# Design review: a minibinder for general transcription factor 3C polypeptide 3

The target was general transcription factor 3C polypeptide 3 from Arachnida, possibly a single domain of it.

Target sequence: MDQNEEYGEYMCILKEHPNDPFAIFCVGITFIHMACQKFATKRHFLTIQGFEFLVRYSKMKGENQETFYNIGRALHQLGIKDAAIHYYKKALFSSPLITGPERDIFDLRREIAYNLCLIYQASGAMDLVYMYSRKYIVV

Starting binder: EVNFDEEDTLLTVSEEDKEEDGKEYEVIRIESNGSADSPEALKMLFEIIKEVFKSFDDDSDPRIELEEDDDGKMRLEFEWR

This is the structural model for those sequences.
């Protein structure tokens, strides 16, 4: 129920600030949340709209660790685990936004690896859970 | 006049109900609307949609066709029972 109000609020923001990447991202996520409800034919339309906004967001911010991570999260929320893994791996192997000898160890790699582990643990692939946990989480 | 209206969406989406041999099928067509100023983004979008639709309707053995013409326009057709 709150998602229809949330959509209306973000669309009002987009009307005033049509090129705000945050508003575009929030609208896309709201569509994905609505698609997680049970509407078979509406799920397809809501998903298309959601990813149209998320890809537009990714184009505006550049294809990088953050944008691949957010696409992976959207796929993960939809339960589309193979595609989520694909985008989480793209995010994990992308260059961090901050380059140079001092990279922020708080970049998104820990969060991405944690979500990969959740997927792999649910499917019983414990060797992959241990590998990603050891490499990115426990280090 | 290049440009981008607020209604300039990247995609046109249409839905059609078909009937063959007494069975009803749903078809969704997604077509890119114009020349892509970012062909990589457009390709990424269509690949994501294809993977999502494949996953949503795996049980119904959906028919999925993704085509790109010489001008870079993309079309995805998704058909399921």
């Amino acid at each position: 129920m709150d998602q229809n109000e949330e959509y209306g609020e973000y669309m009002c923001i987009l009307k005033e600030h049509p090129n705000d990447p945050f508003a575009i991202f929030c609208v896309g996520i709201t569509f994905i949340h609505m698609a997680c409800q049970k509407f078979a034919t509406k799920r397809h339309f809501l998903t298309i709209q959601g990813f149209e906004f998320l890809v537009r967001y990714s184009k505006m911010k550049g294809e990088n660790q953050e944008t691949f991570y957010n696409i992976g999260r959207a796929l993960h929320q939809l339960g589309i685990k193979d595609a989520a893994i694909h985008y989480y791996k793209k995010a994990l192997f992308s260059s961090p936004l901050i380059t140079g000898p001092e990279r922020d160890i708080f970049d998104l790699r820990r969060e991405i690896a944690y979500n990969l582990c959740l997927i792999y643990q649910a499917s019983g692939a414990m060797d992959l859970v241990y590998m990603y946990s050891r490499k990115y989480i426990v280090v | 006049e290049v440009n981008f209206d607020e209604e300039d969406t990247l995609l046109t989406v249409s839905e059609e109900d078909k009937e063959e041999d007494g069975k009803e099928y749903e078809v969704i067509r997604i077509e890119s609307n114009g020349s892509a100023d970012s062909p990589e983004a457009l390709k990424m979008l269509f690949e994501i949609i294809k993977e999502v639709f494949k996953s949503f309707d795996d049980d119904s053995d959906p028919r999925i066709e993704l085509e790109e013409d010489d001008d870079g326009k993309m079309r995805l057709e998704f058909e399921w029972r």

Every structure here was predicted and every effect rests on a computed score for the modelled interface, so nothing was measured.

## The first strand and the loop before it

Round 1 made the substitution Val13→Ile in the binder's first strand, where valine rested against target Ile48. The calculation had no real preference between the two. Isoleucine kept that contact and reached target Phe45, while binder Leu10 picked up target Arg56. The site apparently had room for another methyl group but little to gain from it, and valine stayed.

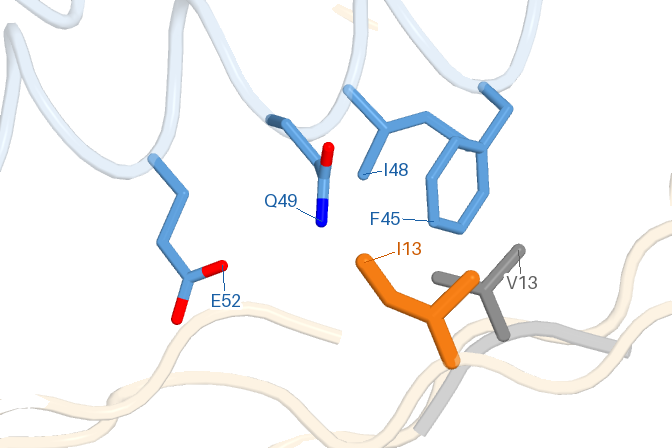
Val13→Ile beside target Phe45, Ile48, Gln49 and Glu52, with the old side chain in gray, the new one in orange and target residues in blue. The close-ups each come from a single predicted structure, whose polar contacts are dashed; a bond that most other predictions lack is treated as absent in the text.

Round 2 tried Glu15→Lys on the same strand, at a residue with no steady target contact. By the score, the variant was level with the starting design. Lysine found no lasting partner either, although the backbone of binder Leu11 gained a hydrogen bond to target Glu52. A charge reversal that engaged nothing probably mattered little, and it was not kept.

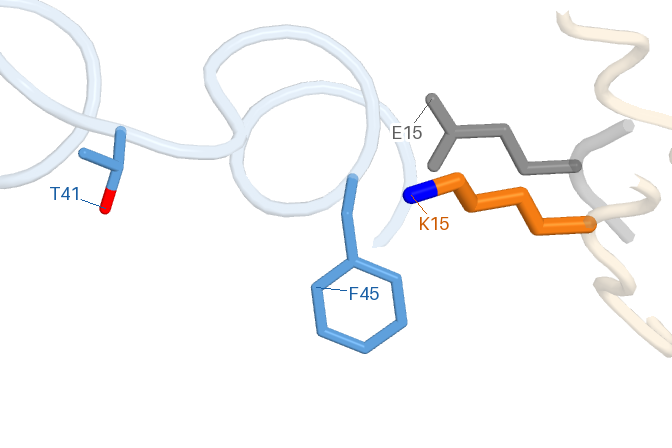
Glu15→Lys with target Thr41 and Phe45.

In round 3, Glu6→Ser replaced a residue in the binder's N-terminal loop that also lacked a regular partner on the target. This variant was expected to be a stronger binder and became the best design so far. Serine made no steady contact itself, but binder Glu15 formed a salt bridge with target Lys42. Removing one charge from a very acidic loop may have helped indirectly, though the contacts at position 6 did not explain the gain.

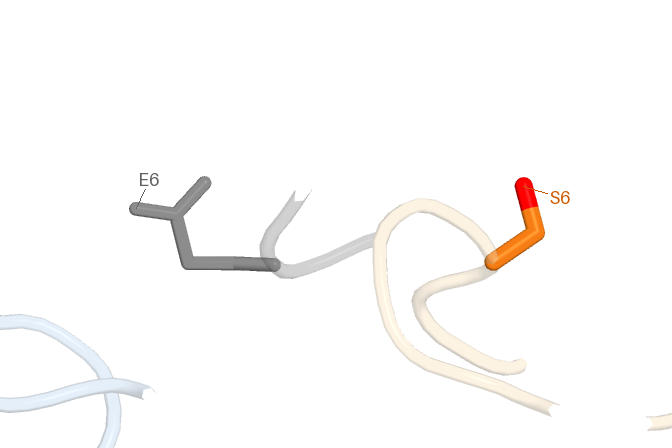
Glu6→Ser, with no target residue close enough to be drawn.

## The helix and its neighbors

Round 4 combined Ile48→Val and Glu51→Ile in the binder's helix. Ile48 had packed against target Phe51 and Tyr87, whereas Glu51 only grazed target Ile80. The calculation favored the pair, and both substitutions were carried forward. In a shifted pose, Val48 kept both aromatic partners and added target His86, while Ile51 lay against target Asp82, Ala83 and His86. The salt bridge from binder Glu15 disappeared. Replacing a carboxylate with a nonpolar side chain plausibly suited a patch containing an aspartate, and the smaller valine may have let the helix settle, but neither substitution was tested alone.

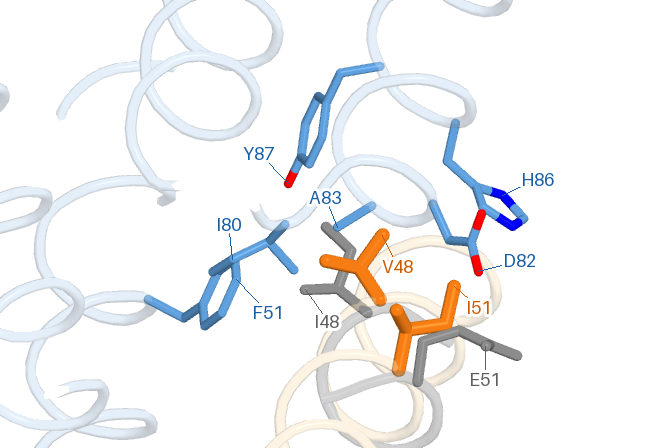
Ile48→Val and Glu51→Ile among target Phe51, Ile80, Asp82, Ala83, His86 and Tyr87.

Round 5 paired Val13→Ala in the first strand with Phe56→His in the helix. Val13 by then touched target Phe45 and Ile48, and Phe56 lay against target Ala35, Cys36, Arg43 and His44. The result was far inferior by the score and was discarded. No reliable pose emerged, so new contacts could not be assigned. Both substitutions reduced hydrophobic surface, a likely cause, but their separate costs were unknown.

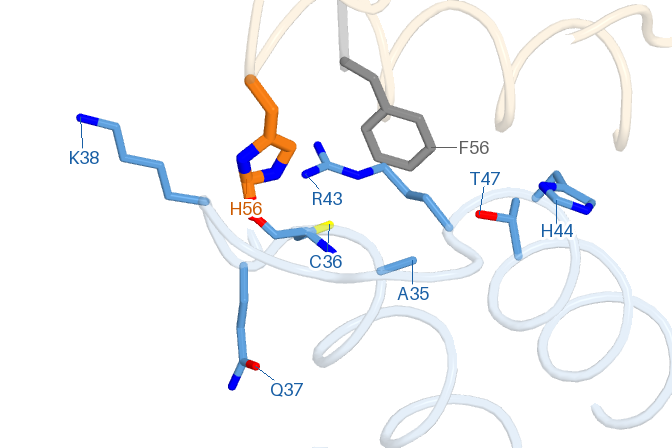
Phe56→His near target Ala35, Cys36, Arg43, His44 and Thr47.

Round 6 introduced Trp80→Ile in the binder's fourth strand, where the indole leaned on target His44. Predicted binding was essentially unchanged. Isoleucine hardly reached the histidine, but binder Phe78 came into contact with it, perhaps making up for the missing ring. Tryptophan was retained.

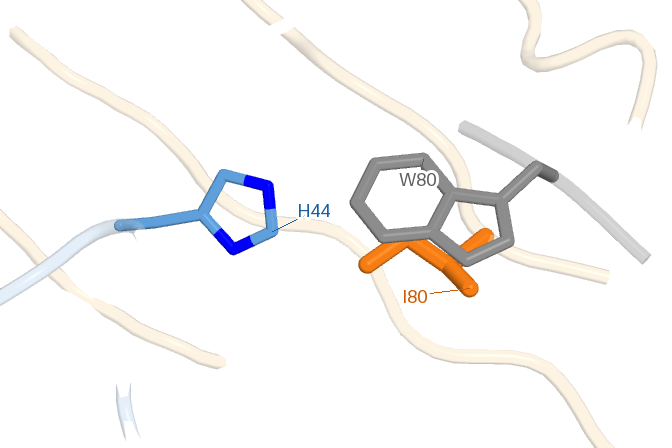
Trp80→Ile next to target His44.

The substitution in round 7 was Glu47→Lys, at a binder helix position that only brushed target His86. The calculation strongly disfavored it, so glutamate remained. Lysine had no steady contact, and at a distance binder Leu10 lost its backbone hydrogen bond to target Glu52 and traded target Val55 for Lys59. A positive charge may have been unwelcome near the target helix bearing His86 and Lys90, but the local contacts hardly accounted for so large a drop.

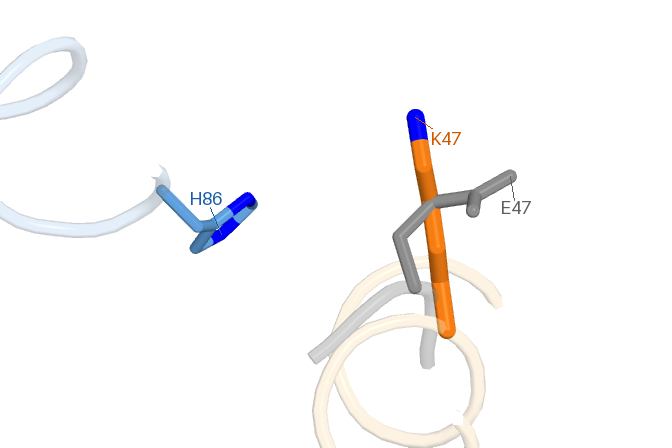
Glu47→Lys next to target His86.

## The strand's edge and the N-terminal loop

Round 8 returned to the binder's first strand with Glu15→Arg, where glutamate was now in marginal contact with target Phe45. The variant was superior by the score and took over as the best design so far. Arginine packed against target Phe45 and Lys42, despite sharing the lysine's charge. The pose shifted, bringing binder Phe4 onto target Met11, Phe31 and Gln49, while binder Leu10 gave up its hydrogen bond to target Glu52. Since lysine had made no difference in an earlier background, positive charge alone was an unlikely explanation. The flat guanidinium group may have suited the aromatic ring, and the newly seated Phe4 may also have contributed.

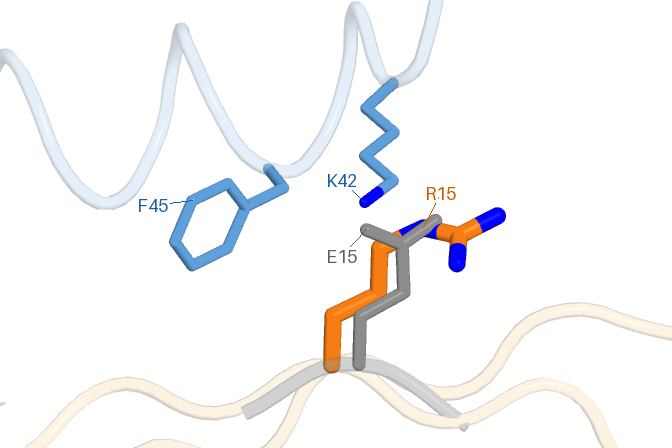
Glu15→Arg with target Lys42 and Phe45.

In round 9, Leu11→Val shortened a binder strand residue that packed against target Glu52. A much weaker binder was predicted, and leucine was kept. Val11 made a backbone hydrogen bond to that glutamate in place of the packing, and the pose moved. Binder Phe4 left target Phe31 and Gln49 for Leu14 and Arg56. The shorter, β-branched side chain may have altered how the strand sat and so displaced the loop before it.

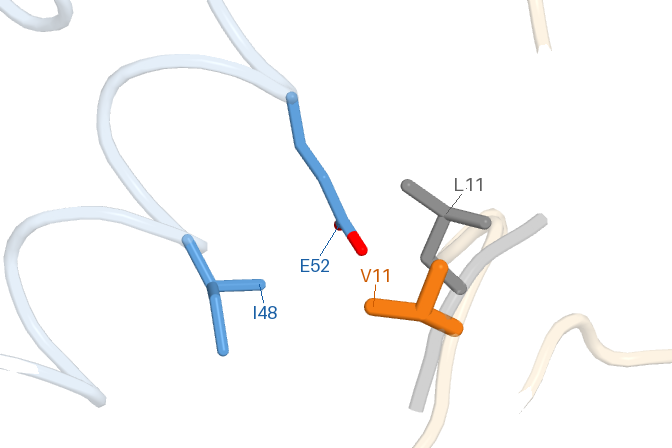
Leu11→Val with target Ile48 and Glu52.

Round 10 tested Asp8→Phe in the binder's N-terminal loop, where aspartate had no consistent target contact. It was disfavored by the calculation and dropped. The new ring packed against target Ile48, Gln49 and Glu52, and binder Thr9 and Leu10 made backbone hydrogen bonds to that glutamate. In this altered pose, however, binder Phe4 lost target Met11, Phe31 and Phe53. The added contacts seemed a poor exchange for that hydrophobic site.

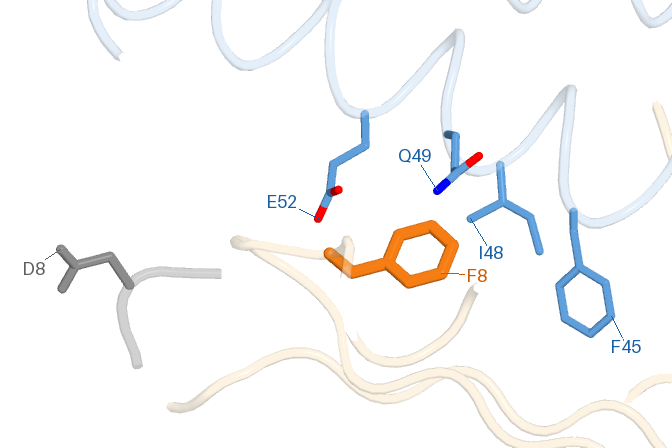
Asp8→Phe with target Phe45, Ile48, Gln49 and Glu52.

Round 11 made two substitutions in the same loop, Phe4→Asp and Asp8→Phe. Asp8 had no steady partner, while Phe4 nestled among target Met11, Phe31, Gln49 and Phe53 and hydrogen-bonded through its backbone to target Arg56. The double variant was expected to bind far more weakly and was set aside. The pose changed: Asp4 held no lasting contact, Phe8 touched target Gln49, Glu52 and Phe53, and binder Asp5 lost its salt bridge to target Arg56. The drop exceeded that from Asp8→Phe alone, suggesting that a carboxylate was a poor replacement for the ring at position 4.

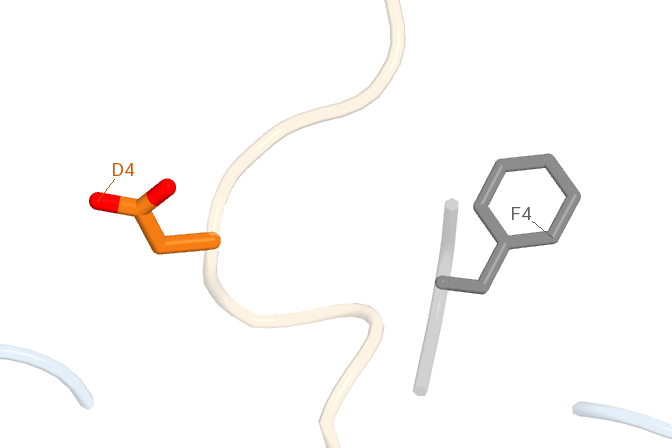
Phe4→Asp, with no target residue near enough to be drawn.

With Val13→Gly, round 12 removed a binder side chain that now contacted target Phe45, Ile48, Gln49 and Glu52. The score rated this far inferior, and valine stayed. The complex could not be modelled with confidence. Glycine probably both emptied a packing site and loosened the strand, since it offers no side chain and favors β structure much less than valine does.

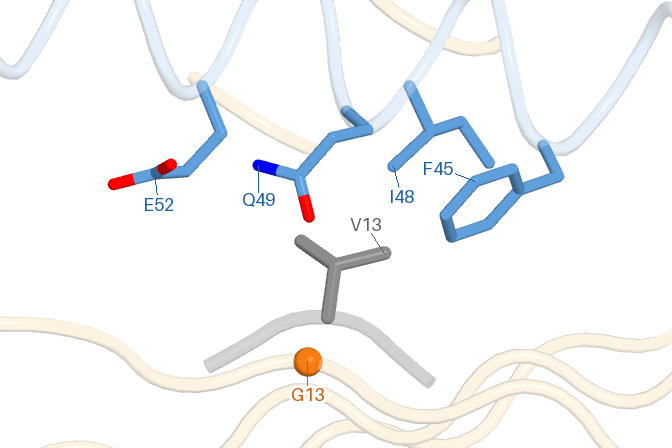
Val13→Gly laid onto the earlier design's pose, with target Phe45, Ile48, Gln49 and Glu52.

Round 13 combined Asp8→Phe in the binder's loop with Ser32→Arg in its second strand. Neither original residue had a steady target contact. The pair was heavily disfavored by the calculation, and neither was adopted. Arg32 found no partner, while Phe8 settled on target Met11, Leu14, Lys15 and Pro18, with a backbone hydrogen bond to target Arg56. Binder Phe4 moved from target Met11, Gln49 and Phe53 toward Tyr7 and Met34. A second ring again seemed to compete with Phe4. Arg32 may have added to the cost, though it was never tested alone.

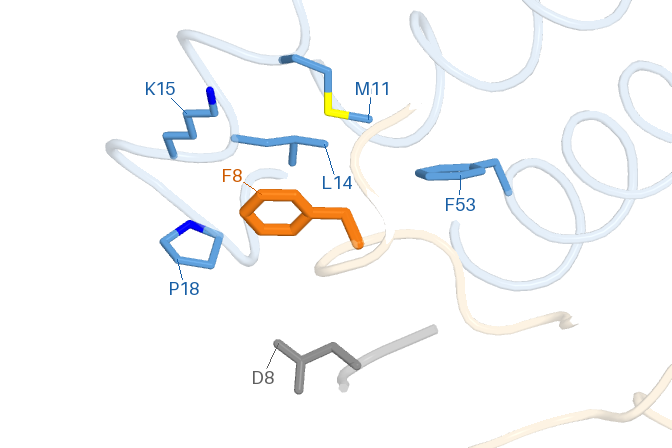
Asp8→Phe with target Met11, Leu14, Lys15, Pro18 and Phe53.

## Around target His44 and Ile48

Round 14 applied Glu26→Lys to the binder's second strand, where glutamate hydrogen-bonded to target His44. Expected binding was much weaker, with no dependable pose, so the substitution was rejected. Lysine cannot accept a hydrogen bond as the carboxylate could, and its charge would probably sit badly near target Lys42 and Arg43.

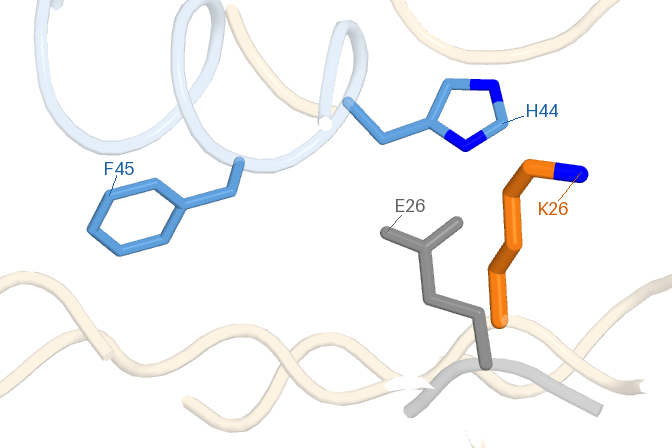
Glu26→Lys laid onto the earlier design's pose, with target His44 and Phe45.

Round 15 made Phe53→Val in the binder's helix, where the ring covered target His44, Thr47 and Ile48. This variant fell far below the best design so far by the score and was not kept. Its placement on the target was too uncertain to read contacts from. Valine was probably too small to span those residues, and it is also less comfortable in a helix.

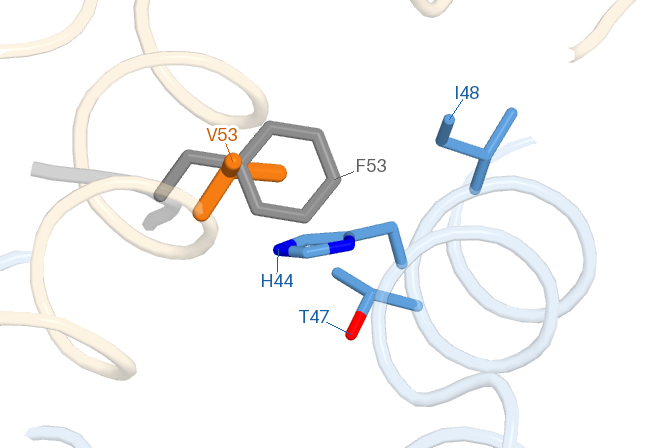
Phe53→Val with target His44, Thr47 and Ile48.

Round 16 revisited Val13→Ile, with the binder's valine touching target Phe45, Ile48, Gln49 and Glu52. The calculation neither favored nor disfavored it, and valine remained. Isoleucine reached the same residues, while binder Glu26 gained packing against target His44 and binder Leu45 lost target Val55. As in round 1, either branched side chain seemed to fill the site adequately.

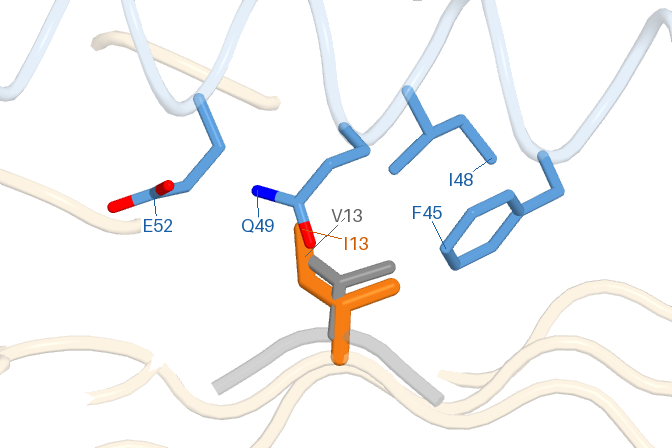
Val13→Ile with target Phe45, Ile48, Gln49 and Glu52.

## What the target wants from a binder

The best design overall came from round 8 and carried Glu6→Ser, Glu15→Arg, Ile48→Val and Glu51→Ile. It was expected to be a much stronger binder than the starting design, and its interface was predicted with confidence.

Final binder: EVNFDSEDTLLTVSREDKEEDGKEYEVIRIESNGSADSPEALKMLFEVIKIVFKSFDDDSDPRIELEEDDDGKMRLEFEWR

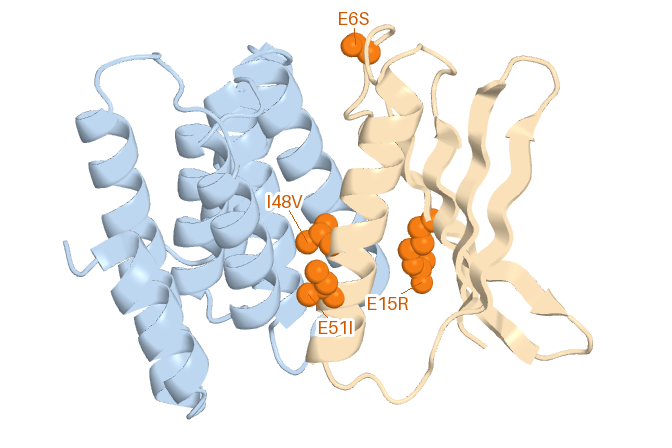
The whole final complex, with the target in pale blue, the binder in pale orange and the side chains that differ from the start as orange spheres.

The predictions favored hydrophobic cover along the target helix running from His44 to Val55. On the binder, that meant valine or isoleucine at 13, leucine at 11 and phenylalanine at 53. Binder Ile28, Ile30, Leu45, Ile49 and Val52 also packed there but were never varied. Binder Val48 and Ile51, favored as a pair, extended the cover to target Asp82, His86 and Tyr87, and Phe4 supplied an aromatic anchor on target Met11, Phe31 and Phe53.

At the binder's polar positions, the calculation preferred serine to glutamate at 6, arginine at 15 against target Phe45, and glutamate at 26 as a partner for target His44. Tryptophan at binder position 80 appeared replaceable by isoleucine.

The predictions argued against shrinking binder residues 11, 13 or 53, replacing Glu26 or Glu47 with lysine, and putting aspartate at 4. They also disfavored phenylalanine at 8, which made contacts of its own but apparently at the expense of the anchor at position 4.